Designing an antibody Fv against a TonB family protein from Nitrospirota

Target sequence: MEDDDVDMLPEVHVHGLRLHAGQQRRPIPLRMPLPTIPPSLRGEPLDAWMRVRFLVKATGEATMVVLEPTDHRELTLAAVDVLERWTFLPQMDGDTPVDGELTVKIHFRTP

Starting Fv, numbered sequentially along each chain: VH: EVQLVESGGGLVQPKGSLKLSCAASGFTFSEYNMNWVRQAPGKGLEWVARINSKPNNYVTYYADSVKDRFTISRDDSQSMLYLQMNNLKTEDTAMYYCVRSVLFYWGQGTSVTVSS VL: DIQMTQSPASLSASVGETVTITCRASGNIYNLVAWFQQKQGKSPQLLVYNSNILSDGVPSRFSGSGSGTQYSLKINSLQPEDFGSYYCQHYFDSYSTFGGGTKLEIK

All structures and binding effects described here are computed predictions, not measurements.

1. With VL I53Q and VL S94N together, predicted affinity falls sharply. In the starting design, our first reference, VL Ile53 of CDR-L2 rests against target Val66 and Thr76, bridging a strand and a helix, while VL Ser94 of CDR-L3 only grazes target Glu61. The variant cannot be placed reliably on the target, so there are no new contacts to read. Putting a polar amide on a largely nonpolar patch is the more obvious suspect, but the two substitutions cannot be separated.

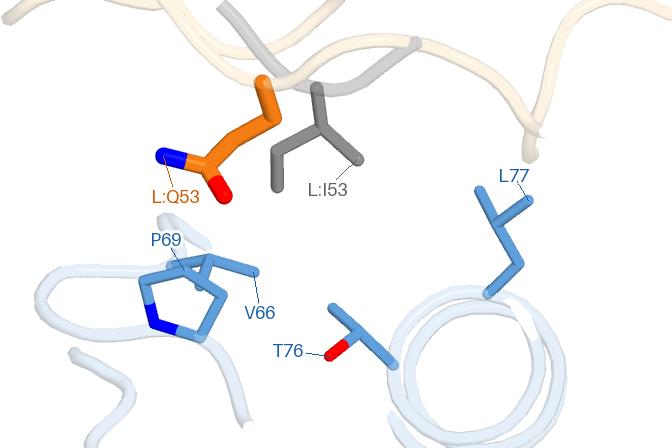
Close-up of VL I53Q with target Val66, Pro69, Thr76 and Leu77, showing the old side chain in gray, the new one in orange and target residues in blue. Only one of the repeated predictions is pictured each time, with dashes for its possible hydrogen bonds; the text counts only contacts that most of the models share.

2. Combining VH Y32F with VH L103I makes the modelled interaction much weaker. In the reference, VH Tyr32 of CDR-H1 lies against Asp81 and Arg85 on the target helix and hydrogen bonds to both, and VH Leu103 of CDR-H3 sits on target Val80 and Asp81. Phenylalanine lacks the hydroxyl, and isoleucine moves the branch of the side chain closer to the backbone. Either could spoil the fit to the helix, and no dependable binding mode emerges to say which.

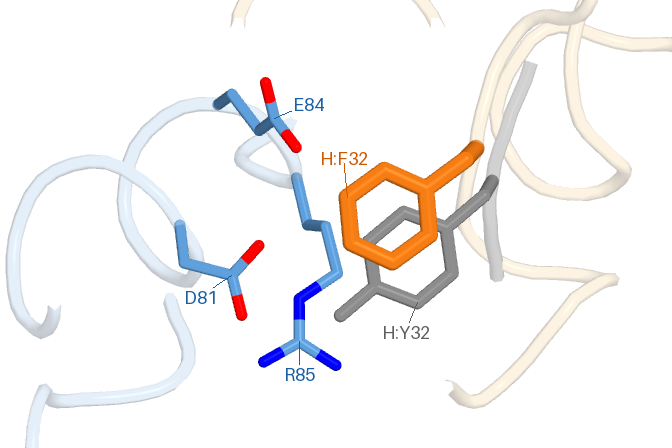
Close-up of VH Y32F with target Asp81, Glu84 and Arg85.

3. The CDR-H3 pair VH V102K and VH L103V is predicted to diminish binding greatly. VH Val102 normally nestles against target Asp81 and Glu84, so a lysine looks attractive on charge alone, yet the variant finds no convincing position on the target. The long side chain may not suit a spot filled by a compact valine, or shortening VH Leu103 may give up its contact with target Val80.

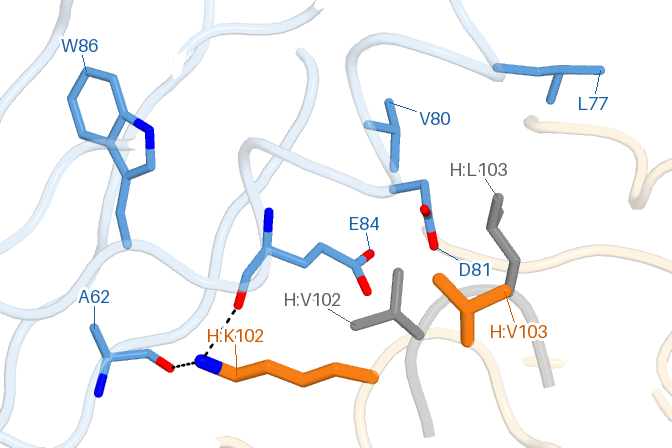
Close-up of VH V102K and VH L103V with target Ala62, Leu77, Val80, Asp81, Glu84 and Trp86.

4. VH Y32W, on its own, is far inferior by the score. The way this variant sits on the target is uncertain, but the cost can be assigned to a single position. Tryptophan is aromatic and can donate a hydrogen bond, though from a bulkier ring and in a different direction. It probably cannot reproduce the bonds that tyrosine makes to target Asp81 and Arg85.

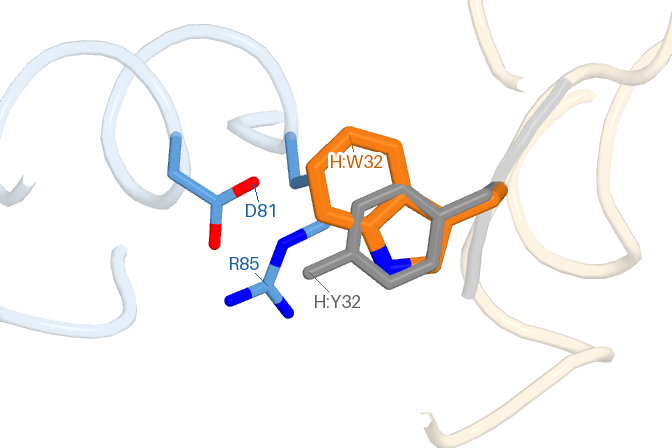
Close-up of VH Y32W, laid onto the earlier design's pose, with target Asp81 and Arg85.

5. When VH Y32R is paired with VH V102L, predicted affinity drops steeply, and again no trustworthy complex results. An arginine at VH 32 could in principle pair with target Asp81, but it would also bring positive charge next to target Arg85, whereas the neutral tyrosine gets along with both. Leucine adds bulk where VH Val102 meets target Asp81 and Glu84. Either substitution, or both, could be responsible.

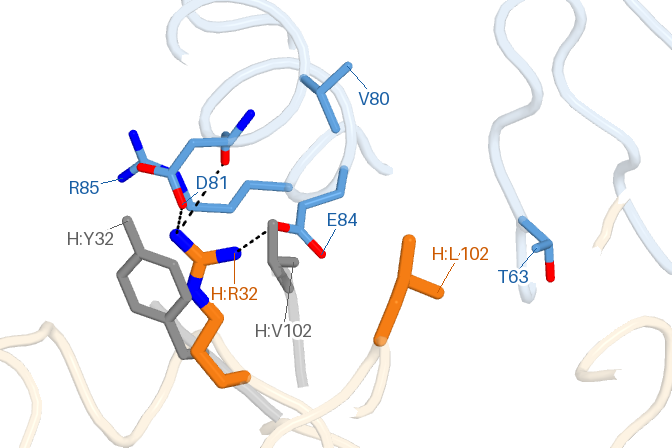
Close-up of VH Y32R and VH V102L with target Thr63, Val80, Asp81, Glu84 and Arg85.

6. With VH P55A and VL F92D, the modelled interaction gets stronger. VH Pro55 of CDR-H2 lay against target Arg31, and the alanine only brushes Arg31 and Thr87. VL Phe92 of CDR-L3 covered target Leu55, and the aspartate makes just glancing contact with target Lys57 and Thr63. The new interactions appear nearby: VH Asn52 gains a hydrogen bond to target Glu61, and VL Asp93 now leans on target Lys57 and forms a salt bridge with it. The loops may be settling in a way that lets these neighbors reach the target strands, though neither substitution can take the credit alone. Both are carried forward in the new reference.

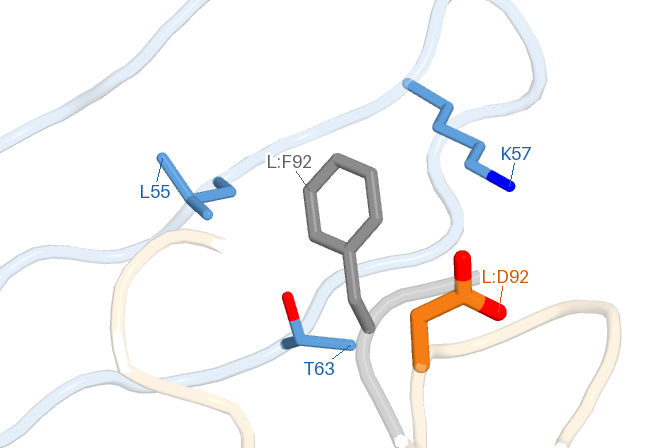
Close-up of VL F92D with target Leu55, Lys57 and Thr63.

7. VL N50W is predicted to diminish binding by a wide margin. In the reference, VL Asn50 of CDR-L2 touches target Val65 and hydrogen bonds to the backbone of target Val66. The tryptophan contacts both valines and bonds to the backbone of target Met64 instead, but the Fv now binds in a different orientation. I infer that the indole is too large to sit against this strand in the original arrangement.

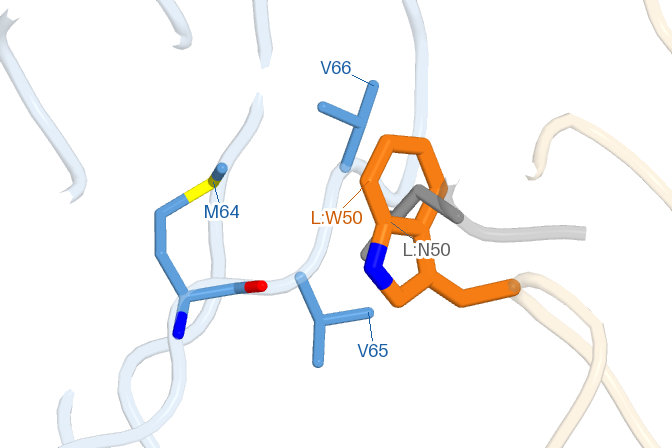
Close-up of VL N50W with target Met64, Val65 and Val66.

8. Substituting VH V102N leaves the modelled interaction far weaker. The valine fitted closely against target Asp81 and Glu84, while the asparagine hardly reaches them. Elsewhere, VL Asp56 comes close to target Glu74, an unfavorable meeting of negative charges. Although its partners are acidic, VH 102 seems to contribute through shape, a reminder that charged residues also offer carbon surface for packing.

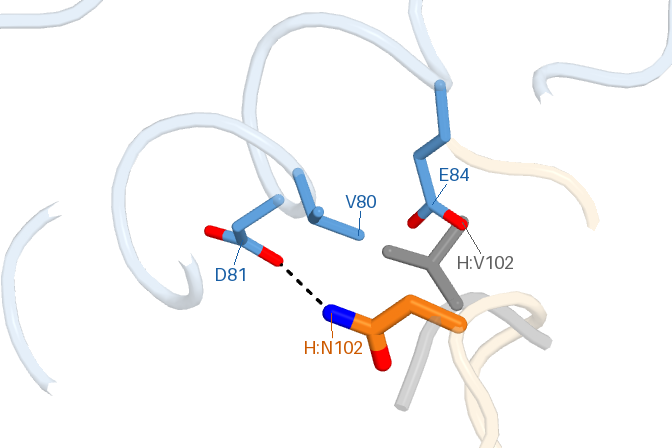
Close-up of VH V102N with target Val80, Asp81 and Glu84.

9. On making VL D92I, predicted affinity falls a long way. The aspartate was only in light contact with target Lys57 and Thr63, whereas the isoleucine lies against target Arg73 in a shifted complex. VH Asn52 and VH Tyr61 lose their hydrogen bonds to target Glu61, and VH Val102 comes away from target Asp81. A residue with little direct contact can evidently matter to the placement of the whole Fv, perhaps through the shape of its loop.

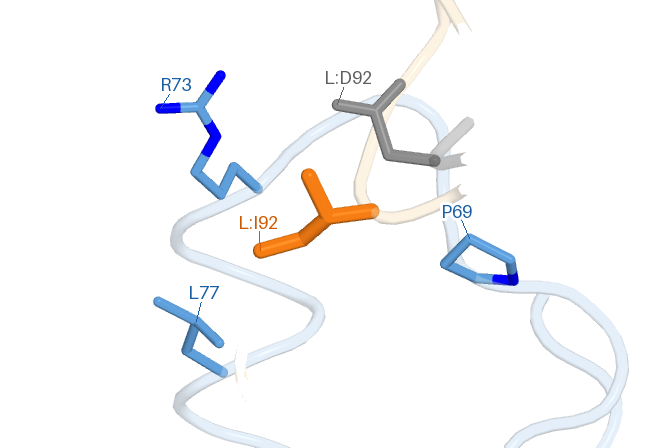
Close-up of VL D92I, with the old binder laid onto the new pose, showing target Pro69, Arg73 and Leu77.

10. VH Y32F, this time alone, is much inferior by the score and yields no reliable placement. The only chemical difference from the reference is the tyrosine hydroxyl. That points to the hydrogen bonds with target Asp81 and Arg85 as an anchor, and suggests that this substitution could have been enough to account for variant 2.

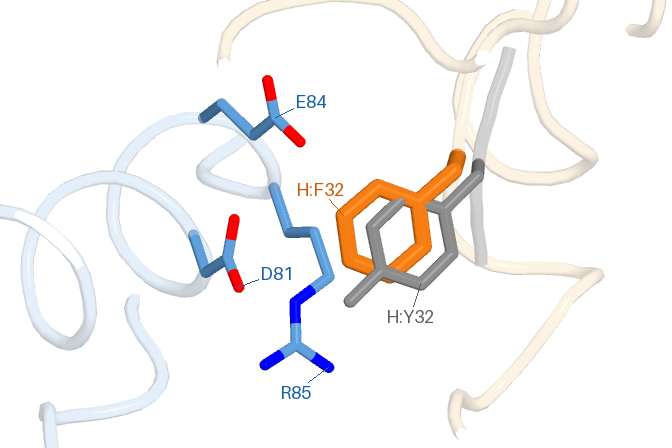
Close-up of VH Y32F with target Asp81, Glu84 and Arg85.

11. VL Y30R is predicted to boost binding. VL Tyr30 of CDR-L1 rested on target Leu55, and the arginine keeps that contact while adding a salt bridge to target Glu101. It also approaches target Arg53, but the repulsion is apparently outweighed. Arginine plausibly suits this spot because its aliphatic stem can cover the leucine while its charged tip reaches the glutamate. The substitution is kept, and this variant becomes the reference.

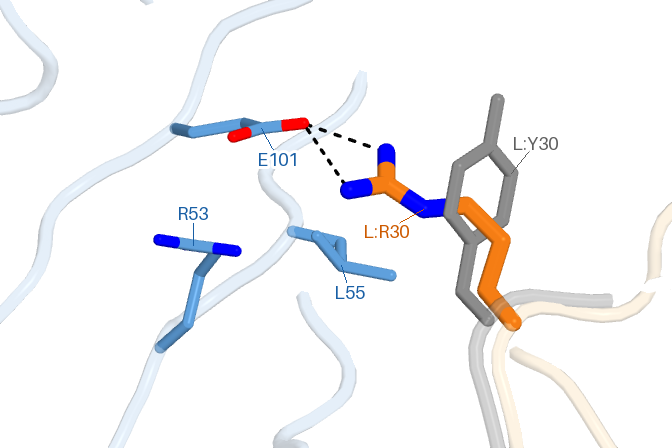
Close-up of VL Y30R with target Arg53, Leu55 and Glu101.

12. With VL L54R, the modelled interaction weakens severely. VL Leu54 of CDR-L2 lay against target Arg73, but the arginine makes no lasting contact with the target, and the backbone hydrogen bond from VL Val58 to Arg73 is lost as well. The likely cause is repulsion between the two arginines, with no compensating salt bridge of the kind seen at VL 30.

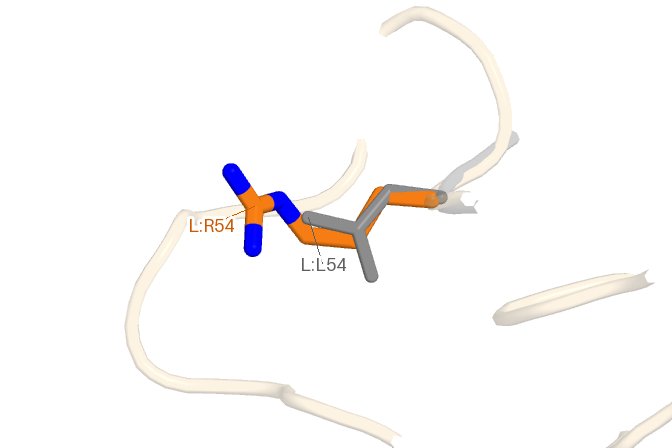
Close-up of VL L54R, with the old binder laid onto the new pose and no target residue near enough to be drawn.

13. Introducing VH Y32R together with VH R100Q causes a large fall in predicted affinity, and the binding mode becomes uncertain. In the reference, target Asp81 receives both a hydrogen bond from VH Tyr32 and a salt bridge from VH Arg100 of CDR-H3. The variant in effect moves the positive charge from one loop to the other. Disturbing both partners of Asp81 is probably too much, although their separate costs are unknown.

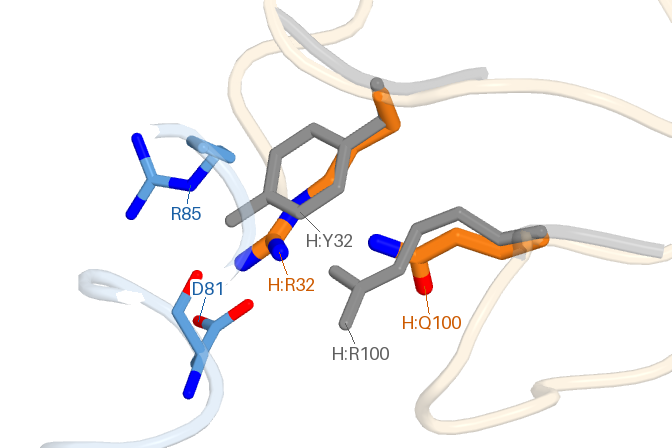
Close-up of VH Y32R and VH R100Q, laid onto the earlier design's pose, with target Asp81 and Arg85.

14. VH Y32F, now in the reference carrying VL Arg30, is predicted to diminish binding drastically. The phenylalanine keeps no consistent hold on the target, VH Val102 loses its contact with target Asp81, and the framework residue VL Tyr49 no longer lies against target Glu84. The hydroxyl thus seems to help seat both chains on the helix, and the added salt bridge in VL does not make up for its absence.

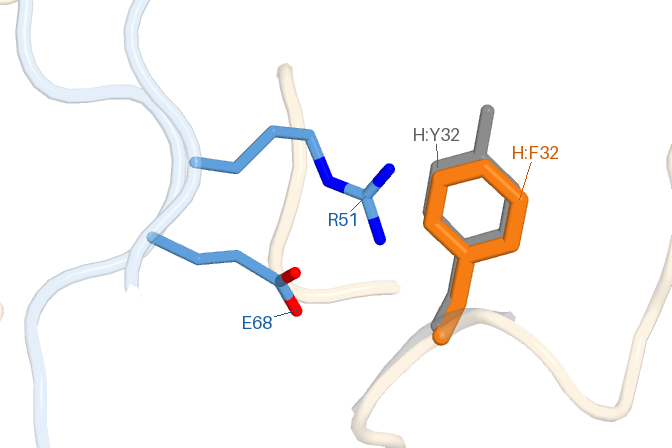
Close-up of VH Y32F, with the old binder laid onto the new pose, showing target Arg51 and Glu68.

15. VL D92T is inferior by the score, though by a smaller margin than the isoleucine was in variant 9. The aspartate just skims target Thr63, while the threonine ends up against target Arg73 with the Fv bound differently. Threonine and isoleucine are both uncharged and β-branched, so loop shape or lost charge could be involved. The sparse contacts of the aspartate do not explain the preference.

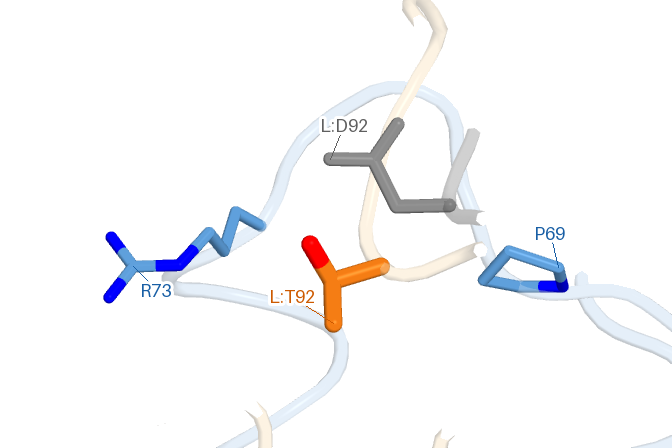
Close-up of VL D92T, with the old binder laid onto the new pose, showing target Pro69 and Arg73.

The best design overall is variant 11, which carries VH P55A, VL F92D and VL Y30R. It is far superior to the start in predicted binding, and its interface is modelled with confidence.

Final Fv: VH: EVQLVESGGGLVQPKGSLKLSCAASGFTFSEYNMNWVRQAPGKGLEWVARINSKANNYVTYYADSVKDRFTISRDDSQSMLYLQMNNLKTEDTAMYYCVRSVLFYWGQGTSVTVSS VL: DIQMTQSPASLSASVGETVTITCRASGNIRNLVAWFQQKQGKSPQLLVYNSNILSDGVPSRFSGSGSGTQYSLKINSLQPEDFGSYYCQHYDDSYSTFGGGTKLEIK

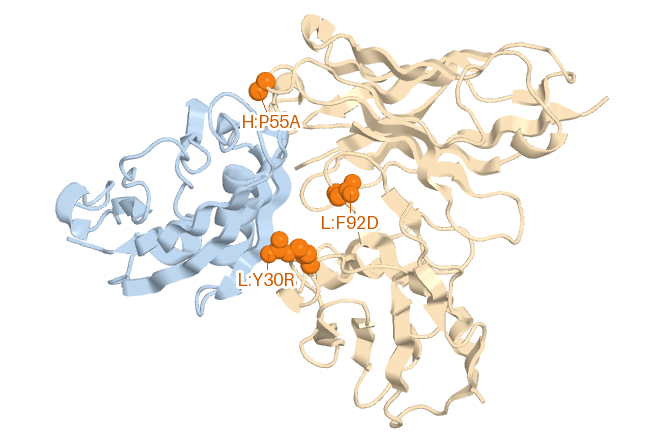
The whole final complex, with the target in pale blue, the binder in pale orange and the side chains that differ from the start as orange spheres.

The predictions favor a binder that holds the target's helix and its neighboring strands at once. On the helix, they favor tyrosine at VH 32, bonding to target Asp81 and Arg85, and a compact nonpolar valine at VH 102. VH Arg100, VH Leu103 and VL Ile53 are sensible to keep, although they were only changed in combination. VH Glu31 and VL Tyr49, never varied, add salt bridges to target Arg31 and Arg85 and a hydrogen bond to target Glu84, respectively. Beside target Arg73, the preference is for an uncharged leucine at VL 54.

Along the strands, the predictions favor a small amide at VL 50 to bond with the target backbone, and arginine at VL 30 to cover target Leu55 and reach Glu101. They also favor aspartate at VL 92 with alanine at VH 55, a combination in which VL Asp93 pairs with target Lys57 and VH Asn52 joins VH Tyr61 in bonding to target Glu61. They argue against replacing the tyrosine at VH 32, even with another aromatic residue, and against asparagine at VH 102, a bulky ring at VL 50, positive charge at VL 54 and β-branched residues at VL 92.